The starting design was a 94-residue minibinder that set a face of beta strands against a loop-rich surface of its target, a cyclophilin-like domain-containing protein. All structures and binding effects described here were computed, not measured.

Target sequence: MGNTQVVEAKGTQIDIQVGKKHVKGTLNNSSAAKSLQKKLPLSLAVKDFPGEPEKNADLNFKLSTDGMPKGSAAKKGSIGYWSPDRRLVFYYGKVSYYQGIHIIGHFNSKKDLKTVKNIKKNQKVVITAE

Starting binder sequence: MSEEEIKELYRKKSIEAIKKALKILREYKKKGEEVVVISLGIEDGDLGIRFQFKDEPNVHYQVPYPDDSKLVVELNSTSFAIEKLEELLKKLEQ

This is the structural model for those sequences.
């Protein structure tokens, strides 16, 4: 692709069901986001990475990171892919730059981050495309 | 498995992860290199170690931890990182 202007009001909308609660997010147009979208719906067990403000879910498959930066920092409310362990990551706070963090979307409302932070160890969440 | 057997398994996994991290950190210390960032955490029954040296792939471990200890440390000094991990290792090997 030469000079492509991408003008997006929103990317792909997703719903993340946490028990009886529903958290809305938006996937961007990255290779990893498109790879994830093709695998939805997913039911994933979630865990912390100790000491970081993030919830992690192991994927049984690799996402393409073609054309993405080698790494990133994560802002509060980001959705990421941690390529070294093939994890979908929900960031409810800031995470320092690491090679292997790939930002693939964000939560639509910061109000939902308390729900994200409170996901219990090994609790399953269900992710669907809207 | 008994509770004691599970704790011993977790202790061994934690020791292994710490030793792997220490080996790498010591190698870079000998070269005079500083870690860009290291995160060391114990939370919700897991030990997490994540660090990166400039222009190198990151190093990351997450293993179960044998007790309910809590630790949250972020550093940018190789020497302090080694010191913290050695301190933790001593506790686990006692």
């Amino acid at each position: 692709m030469g000079n492509t202007q991408v003008v997006e009001a929103k990317g792909t909308q997703i719903d993340i069901q946490v028990g009886k609660k529903h958290v809305k997010g938006t996937l961007n147009n990255s290779s990893a986001a498109k790879s994830l979208q093709k695998k939805l719906p997913l039911s994933l067990a979630v865990k912390d990475f100790p000491g970081e403000p993030e919830k992690n879910a192991d994927l049984n498959f690799k996402l393409s990171t073609d054309g993405m930066p080698k790494g990133s920092a994560a802002k509060k409310g980001s959705i990421g892919y941690w390529s070294p362990d093939r994890r979908l990551v929900f960031y409810y706070g800031k995470v320092s730059y690491y090679q292997g963090i790939h930002i693939i979307g964000h939560f639509n409302s910061k109000k939902d981050l308390k729900t994200v932070k409170n996901i219990k160890k090994n609790q399953k969440v269900v992710i669907t495309a809207e | 498995m008994s509770e004691e057997e599970i704790k011993e398994l977790y202790r061994k996994k934690s020791i292994e992860a710490i030793k792997k991290a220490l080996k790498i950190l010591r190698e870079y210390k000998k070269k005079g290199e500083e870690v860009v960032v290291i995160s060391l955490g114990i939370e919700d029954g897991d030990l997490g170690i994540r660090f990166q040296f400039k222009d190198e792939p990151n190093v990351h471990y997450q293993v179960p931890y044998p007790d309910d200890s809590k630790l949250v440390v972020e550093l940018n000094s190789t020497s302090f990182a080694i010191e913290k991990l050695e301190e933790l290792l001593k506790k686990l090997e006692q």

From the binder's second strand, R50 lay against target F49 and Y98 and formed a salt bridge with target E54. Binder V37 and Q52 also met target Y98, while binder N58 and H60 rested on target W82. Binder Q62 and E43 lay along the target stretch from D48 to G51, binder S39 hydrogen-bonded to target E52, and binder D46 paired with target K121. Some like charges sat close together: binder E43 and D44 near target D48, binder E74 near target E52, and binder R50 near target R87.

## Trial 1: Q62->A

Checked in silico, Q62->A looked like a downgrade from the starting design. On the binder's third strand, the glutamine had hydrogen-bonded to the backbone of target D48 and leaned on target F49 and P50. The variant could not be placed reliably, but alanine was probably too short to replace those contacts and had no polar tip to offer.

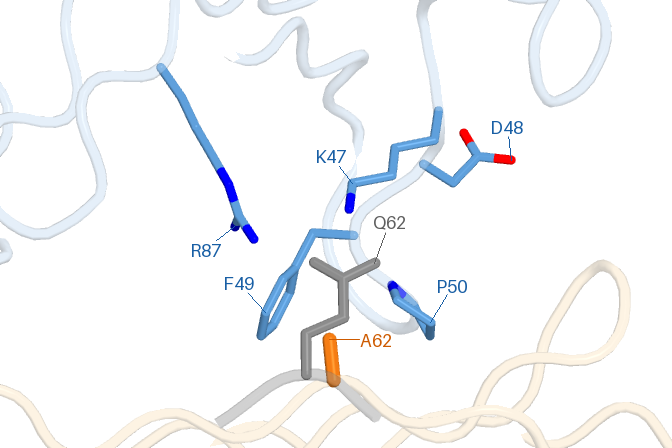
Binder edit Q62->A near target D48, F49 and P50, with the old side chain in gray, the new one in orange and target residues in blue. Throughout, dashed lines are the polar contacts of just the one model drawn; the text follows the consensus of the predictions, so the two can differ.

## Trial 2: R50->F

Per the model, R50->F probably impaired recognition of the target severely. Arginine had offered both a long stem to lie against target F49 and Y98 and a positive tip for target E54. No dependable bound arrangement emerged with phenylalanine, suggesting that an uncharged ring could not do both jobs.

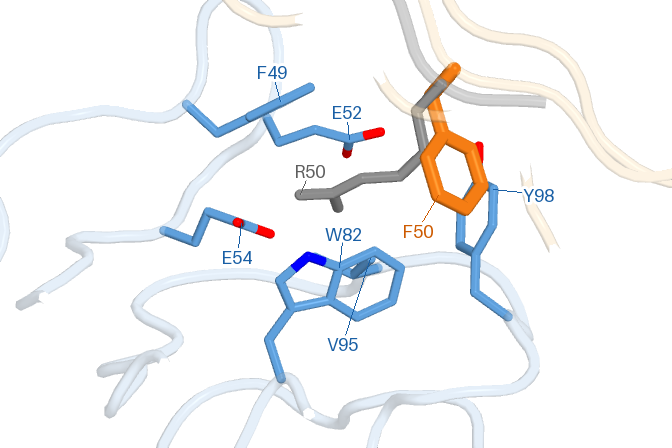
Binder edit R50->F, laid onto the starting design's pose, with target F49, E54 and Y98.

## Trial 3: F51->L and N58->Y

When F51->L and N58->Y were applied together, predicted binding went down. Binder F51, on the second strand, had only grazed target Y98, whereas binder N58, in a loop, had rested on target W82 and hydrogen-bonded to the backbone of target Q99. The variant's placement was uncertain, and the loss could not be assigned to either edit.

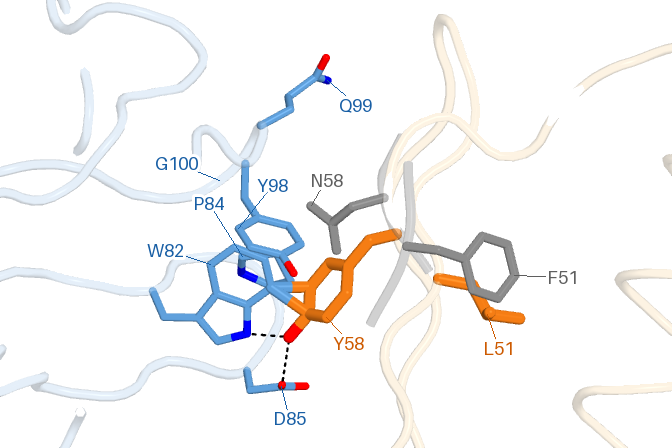
Binder edits F51->L and N58->Y with target W82, Y98 and Q99.

## Trial 4: Q62->W

Q62->W was predicted to make the binder bind much worse than the starting design. The model did not settle on a complex, so the new contacts were unknown. A bulky, rigid indole plausibly could not fit beside target F49 and P50 while reaching the backbone of target D48, as the slender glutamine had.

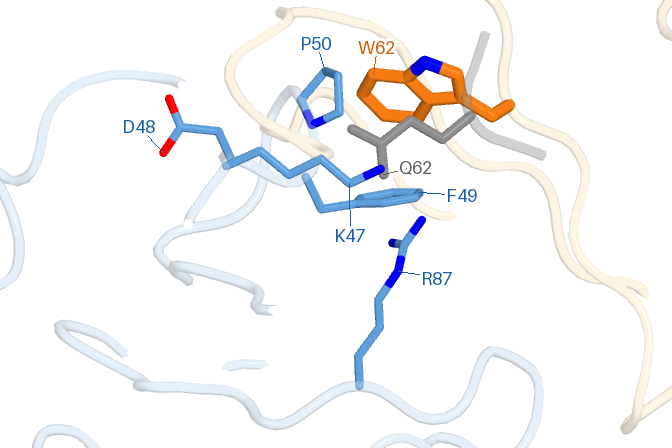
Binder edit Q62->W, overlaid on the starting design's pose, with target D48, F49 and P50.

## Trial 5: G41->L

The G41->L form of the binder was computed to grip the target far less tightly. This first-strand glycine had just brushed target P50 and G51. The variant had no trustworthy placement, but one likely explanation was that the absence of a side chain had let the target loop approach, and leucine filled that space.

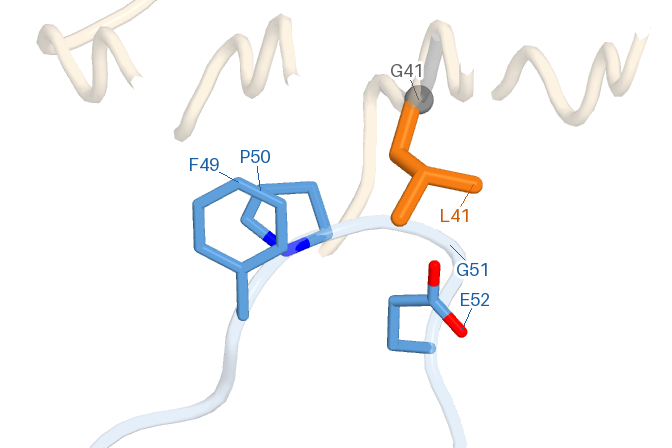
Binder edit G41->L, laid onto the starting design's pose, with target P50 and G51.

## Trial 6: R50->W

In silico, R50->W looked like a major downgrade, and the starting design remained the running best. Like phenylalanine, tryptophan gave no convincing complex and had no charge to pair with target E54. The two results suggested that aromatic surface, even beside target F49 and Y98, was a poor substitute for a flexible, positive side chain.

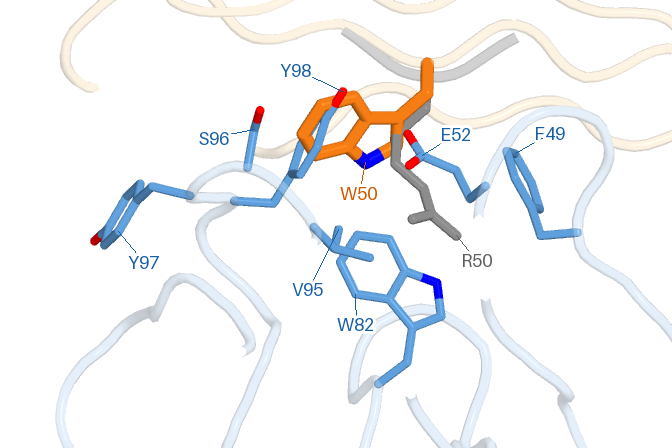
Binder edit R50->W, overlaid on the starting design's pose, with target F49, W82 and Y98.

## Trial 7: N58->P

According to the model, N58->P probably enhanced recognition of the target greatly. Proline gave up the hydrogen bond to the backbone of target Q99 but packed against that residue instead, and it stayed on target W82. Binder R50 also ceased to sit close to the positive target R87. Proline restricts the backbone, so it may have held the binder loop in a suitable shape while presenting a compact nonpolar ring. The edit was carried forward in a new running best.

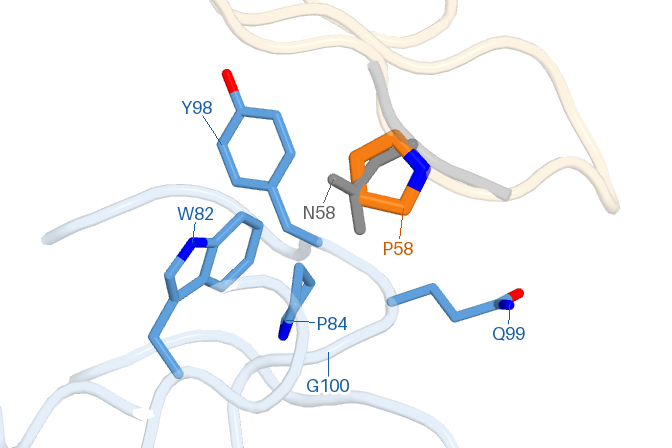
Binder edit N58->P with target W82, Y98 and Q99.

## Trial 8: D46->F

With D46->F applied to the running best, predicted binding fell steeply. The second-strand aspartate had formed a salt bridge with target K121, while phenylalanine only lay against target P50 and K121. Elsewhere, binder R50 again neared target R87, and binder E43 no longer neared target D48. The added packing apparently did not repay the lost charge pair.

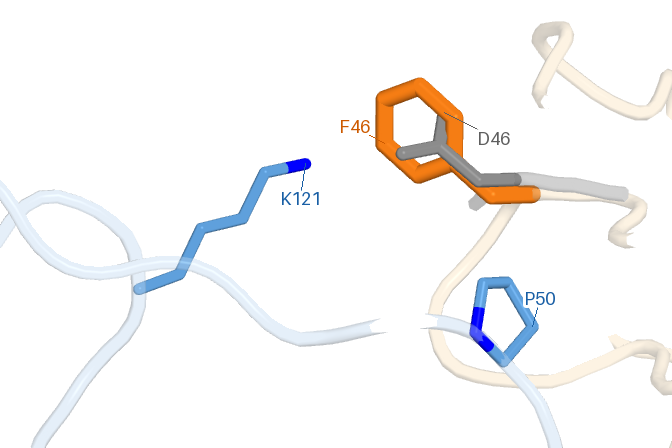
Binder edit D46->F with target P50 and K121.

## Trial 9: D46->P

The prediction for D46->P was that it made the binder bind far worse. Proline could not keep the salt bridge to target K121, and because it lacks a backbone amide hydrogen, it may also have disturbed the binder's strand. Without a reliable model of the complex, these effects could not be separated.

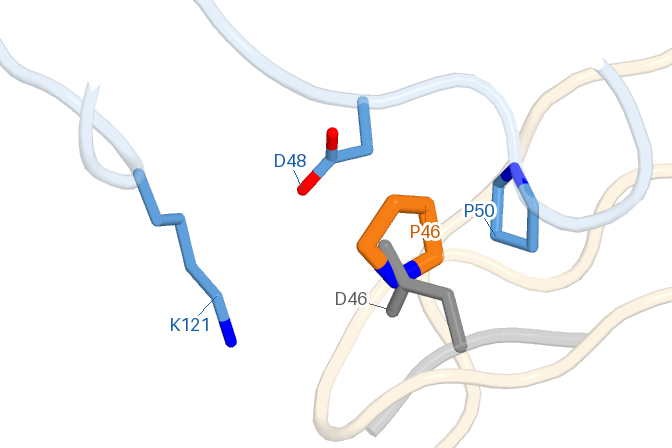
Binder edit D46->P with target D48, P50 and K121.

## Trial 10: I38->G

The I38->G form was predicted to hold the target more tightly. Both isoleucine and glycine at this first-strand position only skimmed target Y98, so the direct contacts did not explain the gain. It may have come from a small resettling of the interface: binder R50 gained packing and a salt bridge with target E52, binder D44 came to rest on target K121, and binder E74 was no longer near target E52. The running best now carried N58->P and I38->G.

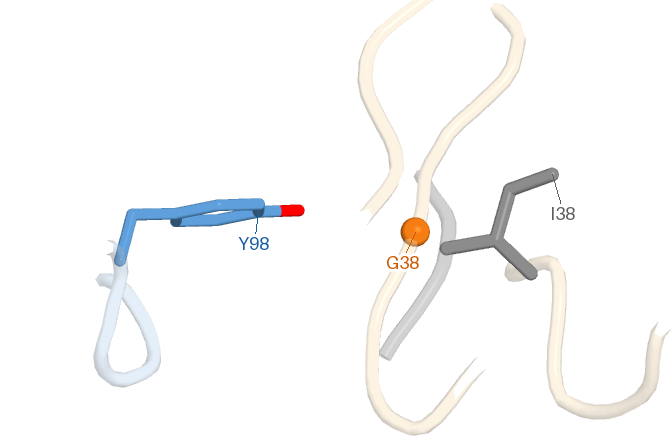
Binder edit I38->G beside target Y98.

## Trial 11: D46->L

Checked computationally, D46->L looked like a step down. Leucine kept the contact that aspartate now made with target P50 and added one with target K47, but it lost the salt bridge to target K121. Among other shifts, binder E43 lost its hydrogen bond to the backbone of target G51, and binder Q62 came off target P50. Every replacement for binder D46 had removed its charge, which pointed to the salt bridge as the shared cost.

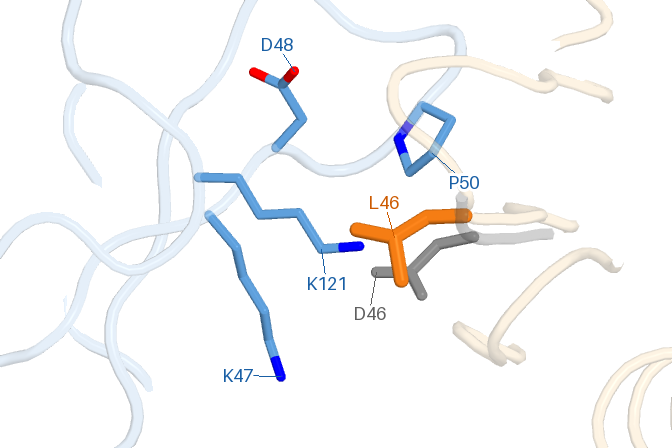
Binder edit D46->L with target K47, P50 and K121.

## Trial 12: R50->D and P58->F

Per the model, R50->D with P58->F probably did great harm to recognition, and the variant could not be positioned with confidence. Aspartate put a short, negative side chain where binder R50 had paired with target E52 and E54, inviting repulsion. Phenylalanine replaced the compact proline that had sat on target W82 and Q99. Either edit, or both, could have been responsible.

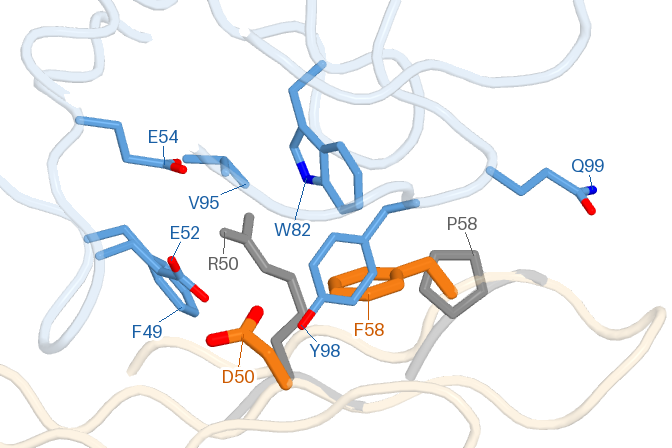
Binder edits R50->D and P58->F, laid onto the earlier design's pose, with target E52, E54, W82 and Q99.

## Trial 13: Q62->K

When Q62->K was applied, computed binding went down. Lysine kept the hydrogen bond to the backbone of target D48 and the packing against target F49 and P50, but lost a hydrogen bond that glutamine made to target R87 in the running best. Binder R50 also lost touch with target E52 and W82 and drew near target R87. Glutamine's advantage over alanine, tryptophan and lysine may have been an amide able to donate and accept hydrogen bonds at once.

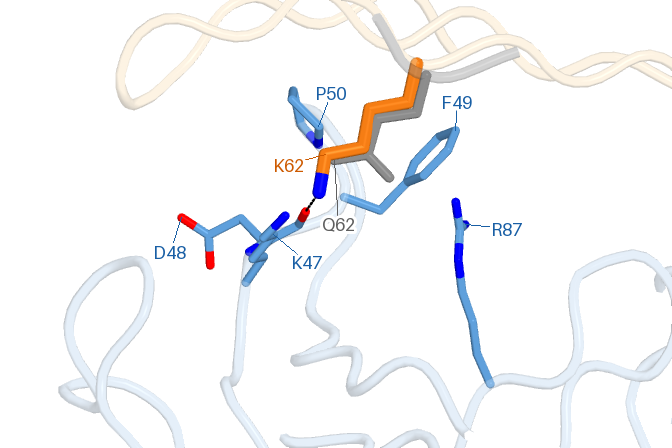
Binder edit Q62->K with target D48, F49, P50 and R87.

## Trial 14: V37->A and E43->K

Together, V37->A and E43->K were predicted to make the binder bind better. Both lay on the first strand, where alanine still reached target Y98 as valine had. Lysine gave up glutamate's hydrogen bond to the backbone of target G51, but turned a like-charge approach to target D48 into a salt bridge and hydrogen-bonded to target Y92, although it neared target K55.

Binder G38 also gained a backbone hydrogen bond to target Y98 and binder S39 settled against target G51 and E52, while binder R50 lost its contacts with target E52 and W82. The charge reversal was a plausible contributor, but neither edit was tested alone. Both were carried into the running best.

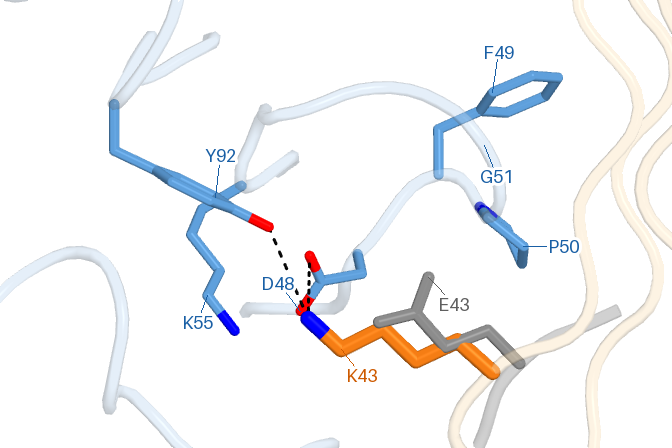
Binder edit E43->K with target D48, P50, K55 and Y92.

## Trial 15: S39->E and I42->V

The form carrying S39->E and I42->V was expected to grip the target less tightly. On the first strand, binder S39 had hydrogen-bonded to target E52, and glutamate replaced that bond with two negative charges side by side. Binder position 42 made only glancing contact with target P50 before and after. Repulsion was a reasonable explanation, though the pairing left each edit's share unresolved, and neither was kept.

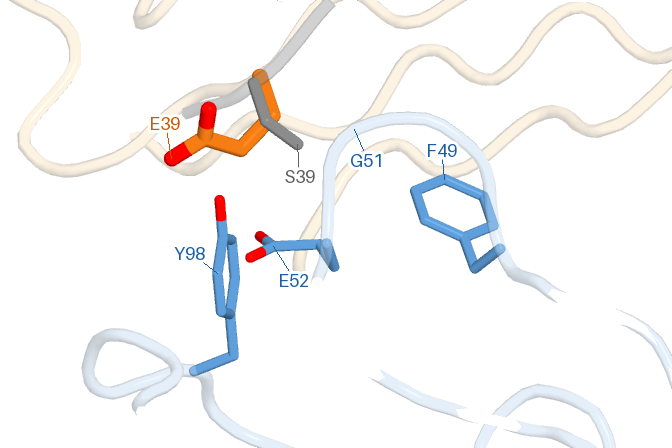
Binder edit S39->E with target G51 and E52.

## Trial 16: D55->N

Checked in silico, D55->N looked like a wash. In a binder loop, aspartate had scarcely reached target Q99, and asparagine made no consistent contact with the target. The charge at this peripheral position seemed to matter little, and the running best stayed unchanged.

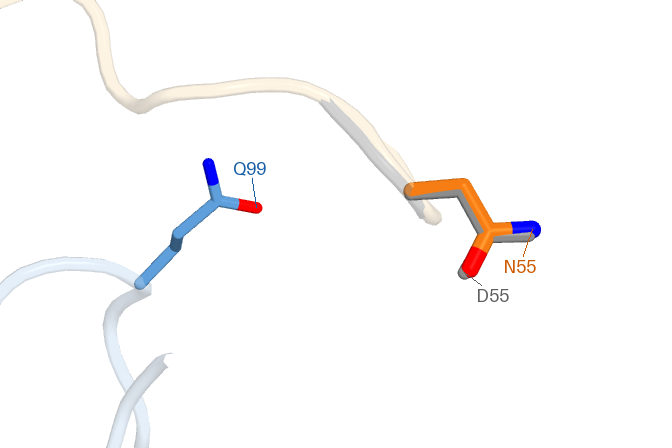
Binder edit D55->N near target Q99.

## The final design

The best design overall came from trial 14 and carried V37->A, I38->G, E43->K and N58->P. It was predicted to bind far better than the start, with a confidently modelled interface.

Final binder sequence: MSEEEIKELYRKKSIEAIKKALKILREYKKKGEEVVAGSLGIKDGDLGIRFQFKDEPPVHYQVPYPDDSKLVVELNSTSFAIEKLEELLKKLEQ

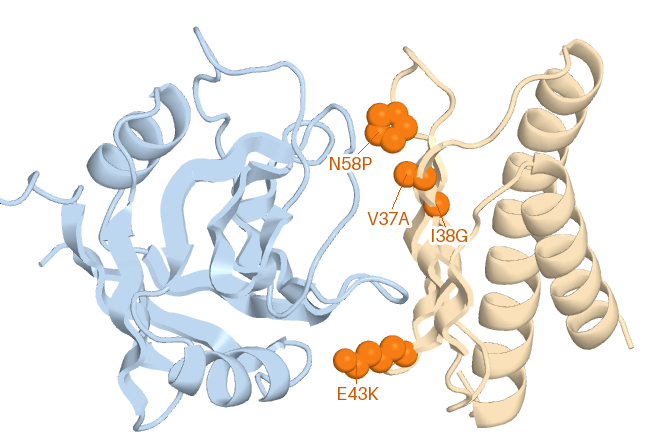
The whole final complex, with the target in pale blue, the binder in pale orange and the side chains that differ from the start as orange spheres.

## What this target wants from a binder

The predictions favored side chains that combined packing with a matched polar partner. At binder position 50 that meant arginine, lying on target F49 and Y98 and pairing with target E54. At binder position 46 it meant aspartate facing target K121, and at binder position 62, glutamine linking the backbone of target D48 with target R87. Proline was strongly favored at binder position 58, against target W82 and Q99.

On the evidence of paired edits only, the predictions also favored binder K43 opposite target D48 and the small, polar binder S39 beside target E52. Glycine was preferred to isoleucine at binder position 38, perhaps indirectly. Binder Q52 and H60 supplied hydrogen bonds to the backbone around target Y98 and to target D85, respectively, but were never varied.

The predictions argued against bulk at binder position 41, aromatic rings at 50, nonpolar residues at 46, and a tiny, bulky or positive side chain at 62. Less certainly, they also argued against acidic side chains at binder positions 39 and 50, which faced the target's acidic E52 and E54.